# Shaping a minibinder against a bacterial TrpR-like protein

The target is a bacterial TrpR-like protein: MVKIGKKEKNGELYKAILQLKDEQECYDFFQDLCTVSELRSMEQRFEVASLLDDGMIYNDILERTGASSATISRVNRSLSYGTGAYEKLFRRIKRKQDDEPV

The starting design is a minibinder of 80 residues: SIDDEIRRIIAELEIILAAKAKAVKAQEAIIDALLAAGDDDNEDEIKKNLKILDGLEDPYDEKAFQLKANQELLARRLNQ

Folding the sequences together gives this model.
């Protein structure tokens, strides 16, 4: 196993995502890449992550989003113990919105 | 009291979650070893163990929800 195995792991998807230029291109791309169910699930997981980052309690997130209890806990586990990607991204987004220097 | 019952539930959930976390971590280690071996003949075994992991994570995450919700409830009650 040489190039074929490594090609599957070298992240061509992520390189392609980095070429998307704006929100509409992102939406169009993920709409084509995903089934409707997959897209809805990804959007729901991101909404849950955002509400958790804002400090919303679990039962309020459950009521607002309709996500399952397992989904909310799993997203929180990724937010707290994952790669740190959510935290980095949310800090970046909120820094732009607040226009606040460090 | 109601607060003492909530504390009892929290303590029980913590014990349950510790055991479930151990099982999840053990299963993750099995999968990590299979992936590190890099053998294409392991594909069926990897799929089998990923399915086992899914069966462990859902009950874990359901109990984790219950724990956090009870912790939040207790905190709100103590703030009144």
């Amino acid at each position: 196993m040489v190039k074929i195995g490594k090609k599957e792991k070298n992240g061509e998807l992520y390189k392609a995502i980095l070429q998307l230029k704006d929100e509409q291109e992102c939406y169009d791309f993920f709409q084509d890449l995903c089934t409707v169910s997959e897209l809805r699930s990804m959007e729901q997981r991101f909404e849950v992550a955002s509400l958790l980052d804002d400090g919303m309690i679990y039962n309020d997130i459950l009521e607002r989003t309709g996500a399952s209890s397992a989904t909310i806990s799993r997203v929180n586990r990724s937010l707290s113990y994952g790669t740190g990607a959510y935290e980095k991204l949310f800090r970046r987004i909120k820094r732009k919105q607040d226009d606040e220097p460090v | 009291s109601i607060d003492d019952e909530i504390r009892r539930i929290i303590a029980e959930l913590e014990i349950i979650l510790a055991a479930k976390a151990k099982a999840v971590k053990a299963q993750e280690a099995i999968i990590d070893a299979l992936l590190a071996a890099g053998d294409d003949d392991n594909e069926d075994e990897i799929k089998k163990n990923l399915k086992i992991l899914d069966g462990l994570e859902d009950p874990y995450d359901e109990k984790a929800f219950q724990l956090k919700a009870n912790q939040e409830l207790l905190a709100r009650r103590l703030n009144q």

The site has two neighbouring parts. Target Arg74 and Arg77 form a positively charged patch beside Ala70 and Ser73, while target Ile57, Tyr58, Leu62, Ser69 and Ile72 offer a largely nonpolar surface. The binder's second helix lies across both.

All structures and outcomes here are computed, with each mutation's effect inferred from a predicted complex rather than measured. Each trial mutates the parent, meaning the best design so far, and is compared with it.

## 1. Lys68 to His

Changing Lys68 to His is predicted to impair binding. In the parent, this second-helix lysine rests against target Tyr58, but with histidine the binder has no reliable placement. The shorter, mostly neutral side chain may be a poor substitute for a long, positive one beside an aromatic ring.

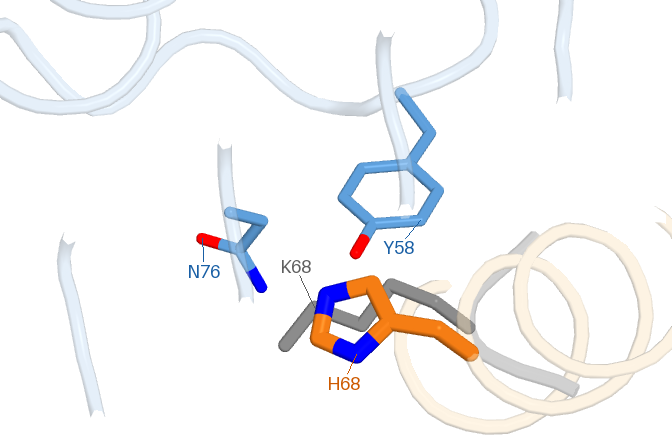
Lys68 to His near target Tyr58 and Asn76, with the old side chain gray, the new one orange and target residues blue. In every panel, a dashed line is a polar contact in that particular model; the text follows the consensus of the predictions, so the two can differ.

## 2. Asp61 to Gln

With Asp61 changed to Gln, the binder is expected to bind less tightly. From the second helix, Asp61 touches target Ala70, Ser73 and Arg74 and forms salt bridges with Arg74 and Arg77. Glutamine can hydrogen bond but has no charge to pair with arginine, which may explain why the variant's position becomes uncertain.

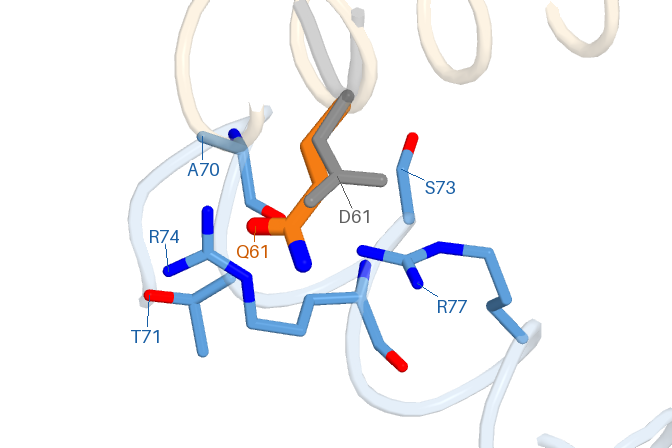
Asp61 to Gln, overlaid on the parent's pose, with target Ala70, Thr71, Ser73, Arg74 and Arg77.

## 3. Ala64 to Glu

Mutating Ala64 to Glu is predicted to lower binding. This second-helix alanine only grazes target Tyr58 and Ser73, yet the variant yields no convincing complex. The helix may sit too close to the target here to admit a longer side chain.

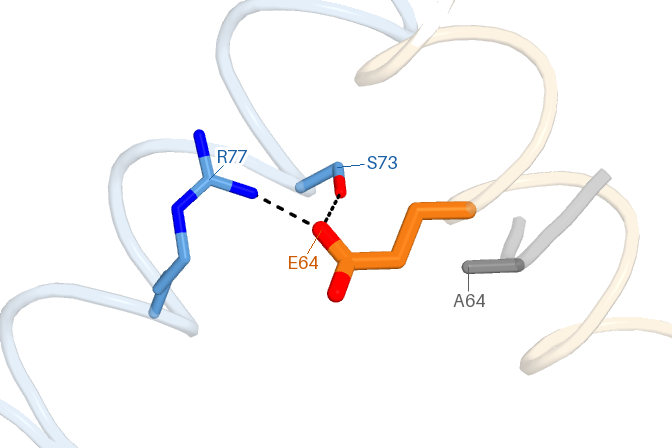
Ala64 to Glu with target Ser73 and Arg77.

## 4. Asp32 to Glu

The binder carrying Asp32 to Glu outperforms the parent in predicted binding. At this stage, neither side chain makes a consistent target contact from this first-helix position. Glutamate keeps the charge and adds reach, but the contacts do not explain the gain. Glu32 is carried forward.

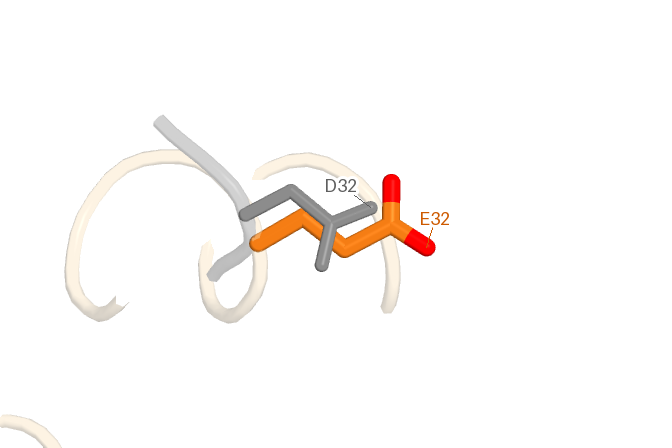
Asp32 to Glu, with no target residue near enough to draw.

## 5. Lys68 to Glu

As modelled, Lys68 to Glu greatly weakens binding. The lysine that lay against target Tyr58 gives way to an opposite charge, and the binder's placement becomes unreliable. Together with the histidine result, this suggests that the position needs length, positive charge or both.

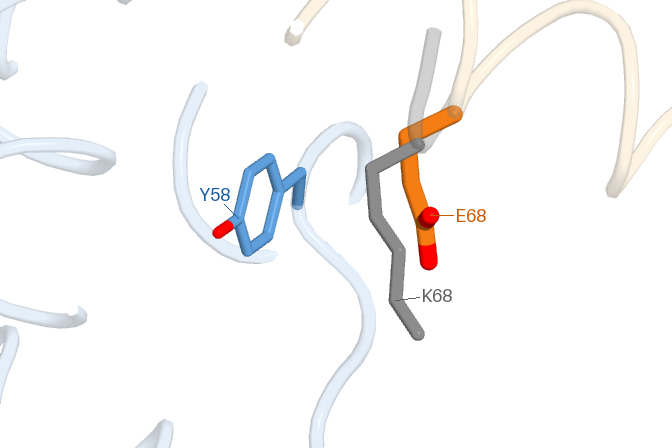
Lys68 to Glu beside target Tyr58.

## 6. Asp58 to Thr

Changing Asp58 to Thr is predicted to improve binding. The second-helix aspartate forms a salt bridge with target Arg74, whereas threonine only brushes Ala70 and Arg74. Binder Asp54, Glu57 and Asp61 are all nearby, so removing one acid may ease charge crowding while leaving the arginine other partners. Thr58 joins Glu32 in the parent.

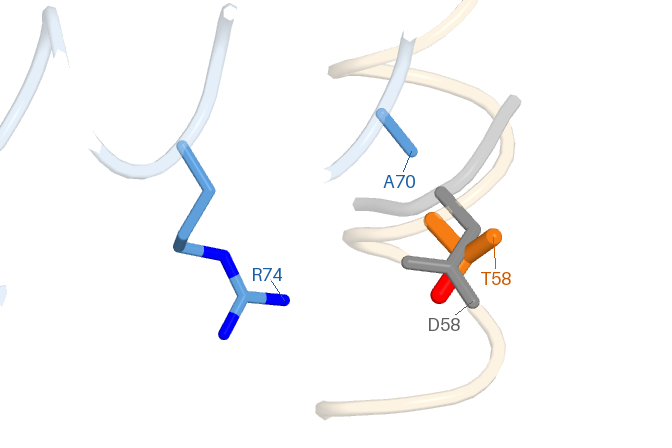
Asp58 to Thr with target Ala70 and Arg74.

## 7. Phe65 to Leu

With Phe65 changed to Leu, the binder is expected to bind far less tightly. The ring projects from the second helix to nestle among target Tyr58, Leu62, Ser69 and Ile72, and without it no dependable complex emerges. Leucine is also hydrophobic, but probably lacks the size and flat shape to cover this surface.

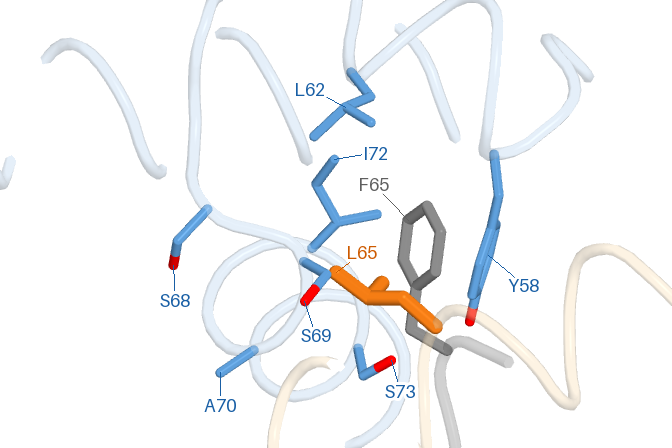
Phe65 to Leu, overlaid on the parent's pose, with target residues including Tyr58, Leu62, Ser69 and Ile72.

## 8. Asp61 to Gln

Introducing Asp61 to Gln into the current parent is predicted to lower binding sharply. As in trial 2, the charge that pairs with target Arg74 and Arg77 is removed and the binder cannot be placed with confidence. Neighbouring acids are evidently unequal: position 58 accepts a neutral residue, while position 61 appears to need its charge.

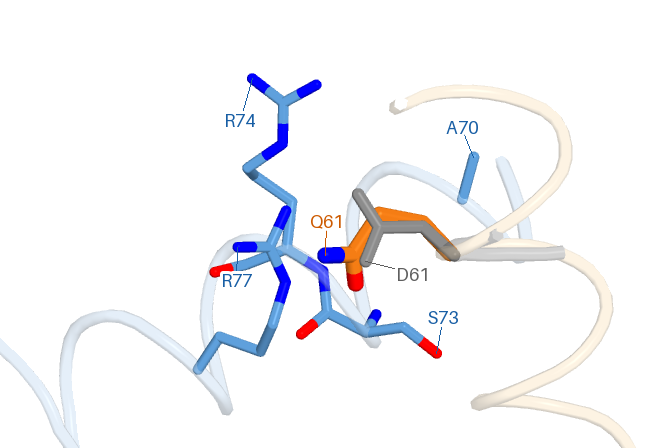
Asp61 to Gln, overlaid on the parent's pose, with target Ala70, Ser73, Arg74 and Arg77.

## 9. Leu73 to Glu

The binder carrying Leu73 to Glu falls far below the parent in predicted binding. This second-helix leucine has no regular contact with the target, so contacts do not explain why the complex becomes uncertain. It may support the binder's own fold in a way that a charged residue cannot.

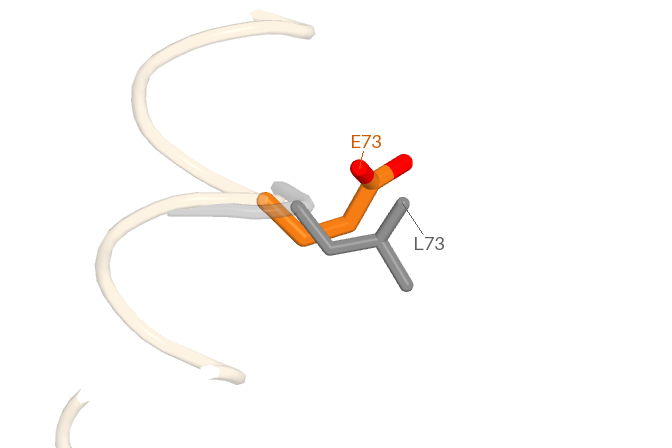
Leu73 to Glu, with no target residue within drawing range.

## 10. Asp54 to Glu

In the prediction, Asp54 to Glu leaves binding about as it is. This second-helix position loses its salt bridge with target Arg74, and binder Glu57 loses its own with target Arg77. These pairings therefore seem less important than those of binder Asp61. The parent keeps Asp54.

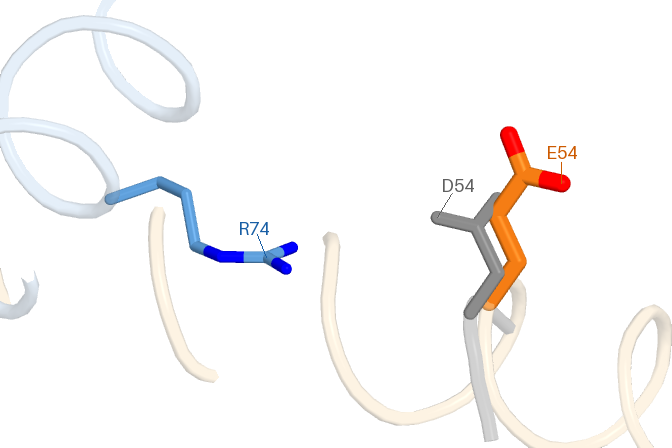
Asp54 to Glu near target Arg74.

## 11. Leu50 to Lys

Changing Leu50 to Lys is expected to impair binding. Leucine, early in the second helix, leans on target Ile4. Lysine makes no lasting target contact, and binder Glu28 also loses touch with target Val2. A charged side chain seems poorly suited to these nonpolar residues of the target's N-terminal segment.

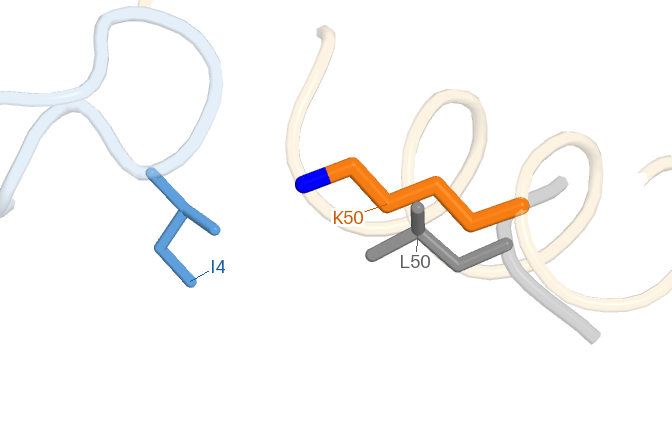
Leu50 to Lys beside target Ile4.

## 12. Glu28 to Lys

With Glu28 changed to Lys, the binder is expected to bind much less tightly. Glu28 lies against target Met1 and Val2 from the first helix. Lysine does not hold these contacts, and the salt bridge between binder Glu57 and target Arg74 also disappears. A positive charge may be unwelcome near the target's amino terminus.

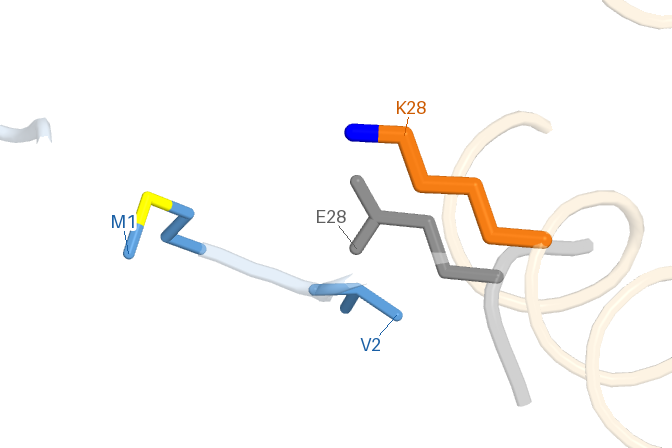
Glu28 to Lys with target Met1 and Val2.

## 13. Ala19 to Pro

Mutating Ala19 to Pro is predicted to raise binding. Neither residue engages the target consistently from this first-helix position, but binder Asp61 gains a hydrogen bond to target Ser73. Proline usually bends or disrupts a helix, so it may act indirectly by adjusting the binder's shape. Pro19 is carried forward with Glu32 and Thr58.

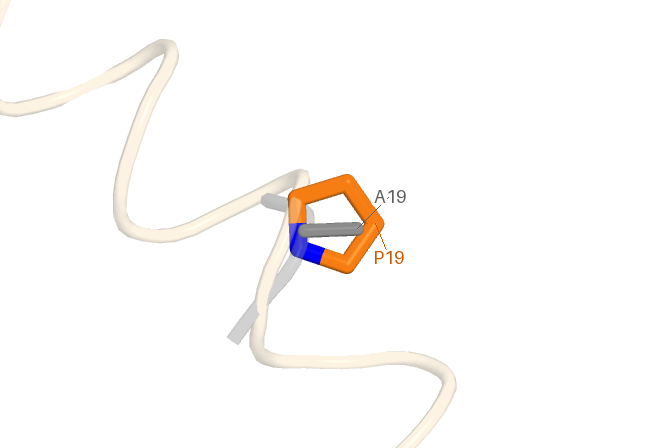
Ala19 to Pro, with no target residue close enough to show.

## 14. Ala64 to Leu

The binder carrying Ala64 to Leu is predicted to bind far more weakly than the parent. Alanine lightly touches target Tyr58 and Ser73, whereas the leucine variant has no well-defined placement. Both a charged and a hydrophobic replacement do worse here, which points to limited space as the likely cause.

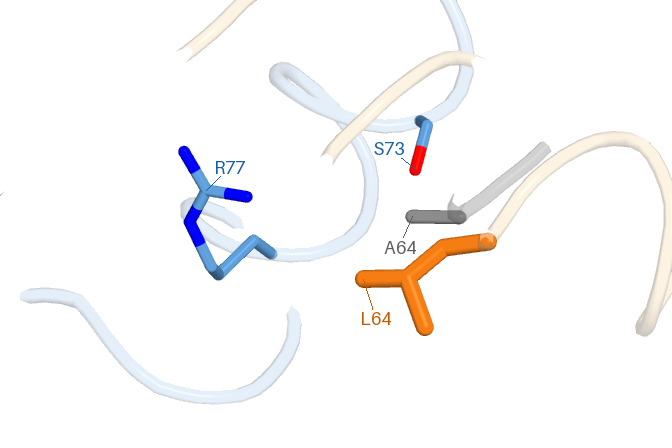
Ala64 to Leu with target Ser73 and Arg77.

## 15. Glu72 to Ile

As computed, Glu72 to Ile greatly weakens binding. Late in the second helix, Glu72 lies along target Ile57 and Tyr58 and hydrogen bonds to the Tyr58 backbone. Isoleucine offers nonpolar surface, but its side chain cannot accept that bond, which may be why the complex becomes doubtful.

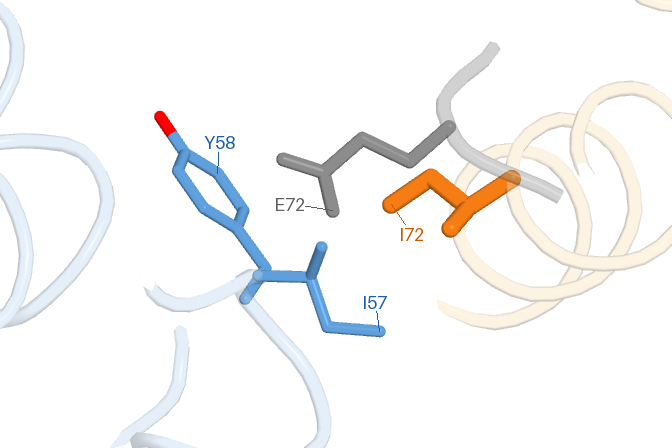
Glu72 to Ile, overlaid on the parent's pose, with target Ile57 and Tyr58.

## 16. Glu72 to Tyr

Changing Glu72 to Tyr is predicted to impair binding severely, and again no trustworthy complex emerges. Tyrosine can hydrogen bond, but its hydroxyl sits at the end of a bulky, rigid ring. Both replacements suggest a need for a flexible acceptor that can reach the backbone of target Tyr58.

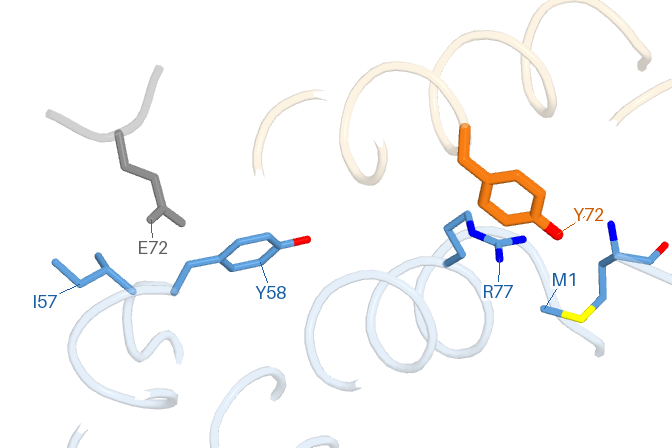
Glu72 to Tyr, overlaid on the parent's pose, with target Met1, Ile57, Tyr58 and Arg77.

## 17. Glu28 to Ile

With Glu28 changed to Ile, the binder is expected to bind far less tightly. In this parent, Glu28 touches target Met1 and Val2 and hydrogen bonds to the Met1 backbone, while the variant's position is unresolved. Neither the isoleucine nor the lysine side chain can accept a hydrogen bond, so losing the carboxylate plausibly accounts for both results.

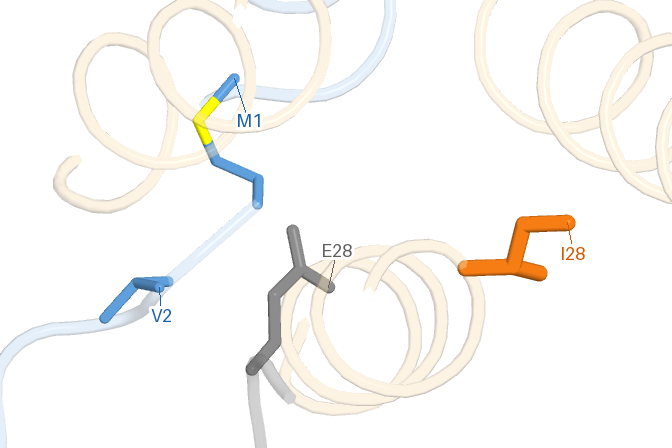
Glu28 to Ile, overlaid on the parent's pose, with target Met1 and Val2.

## The final design and what the target wants

The best design overall is the one from trial 13: SIDDEIRRIIAELEIILAPKAKAVKAQEAIIEALLAAGDDDNEDEIKKNLKILDGLETPYDEKAFQLKANQELLARRLNQ

It combines Ala19 to Pro, Asp32 to Glu and Asp58 to Thr, and its predicted binding is far better than that of the start. In this confidently modelled complex, binder Ile31 and Glu32 touch target Val2, and Glu32 hydrogen bonds to the backbone of target Lys3. Binder Tyr60 rests against target Arg77, and binder Arg76 against target Ile57.

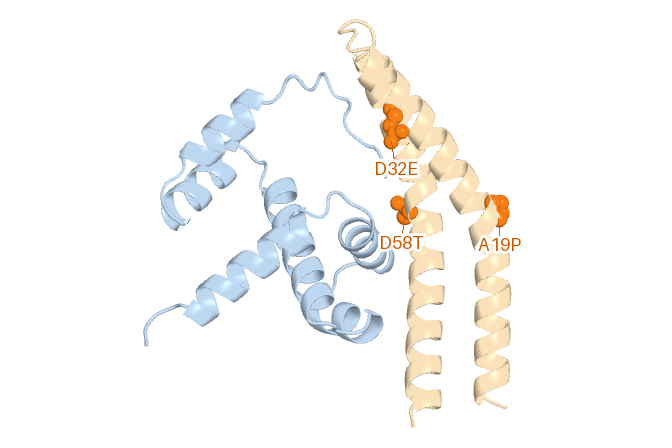
The whole final complex, with the target pale blue, the binder pale orange and side chains that differ from the start as orange spheres.

On the binder's second helix, the predictions favor an acid at position 61 for target Arg74 and Arg77, and a broad aromatic ring at 65 for the nonpolar surface. They also favor lysine at 68 against target Tyr58 and glutamate at 72 to reach that residue's backbone. For the target's N-terminal segment, they prefer glutamate at binder position 28 and leucine at 50.

The predictions argue against bulk at binder position 64, charge in place of Leu50 or Leu73, and removing the carboxylates at 28, 61 or 72. Not every salt bridge is worth keeping, since neutral threonine is preferred at 58. Pro19 and Glu32 are favored too, although neither has a consistent target contact when first introduced.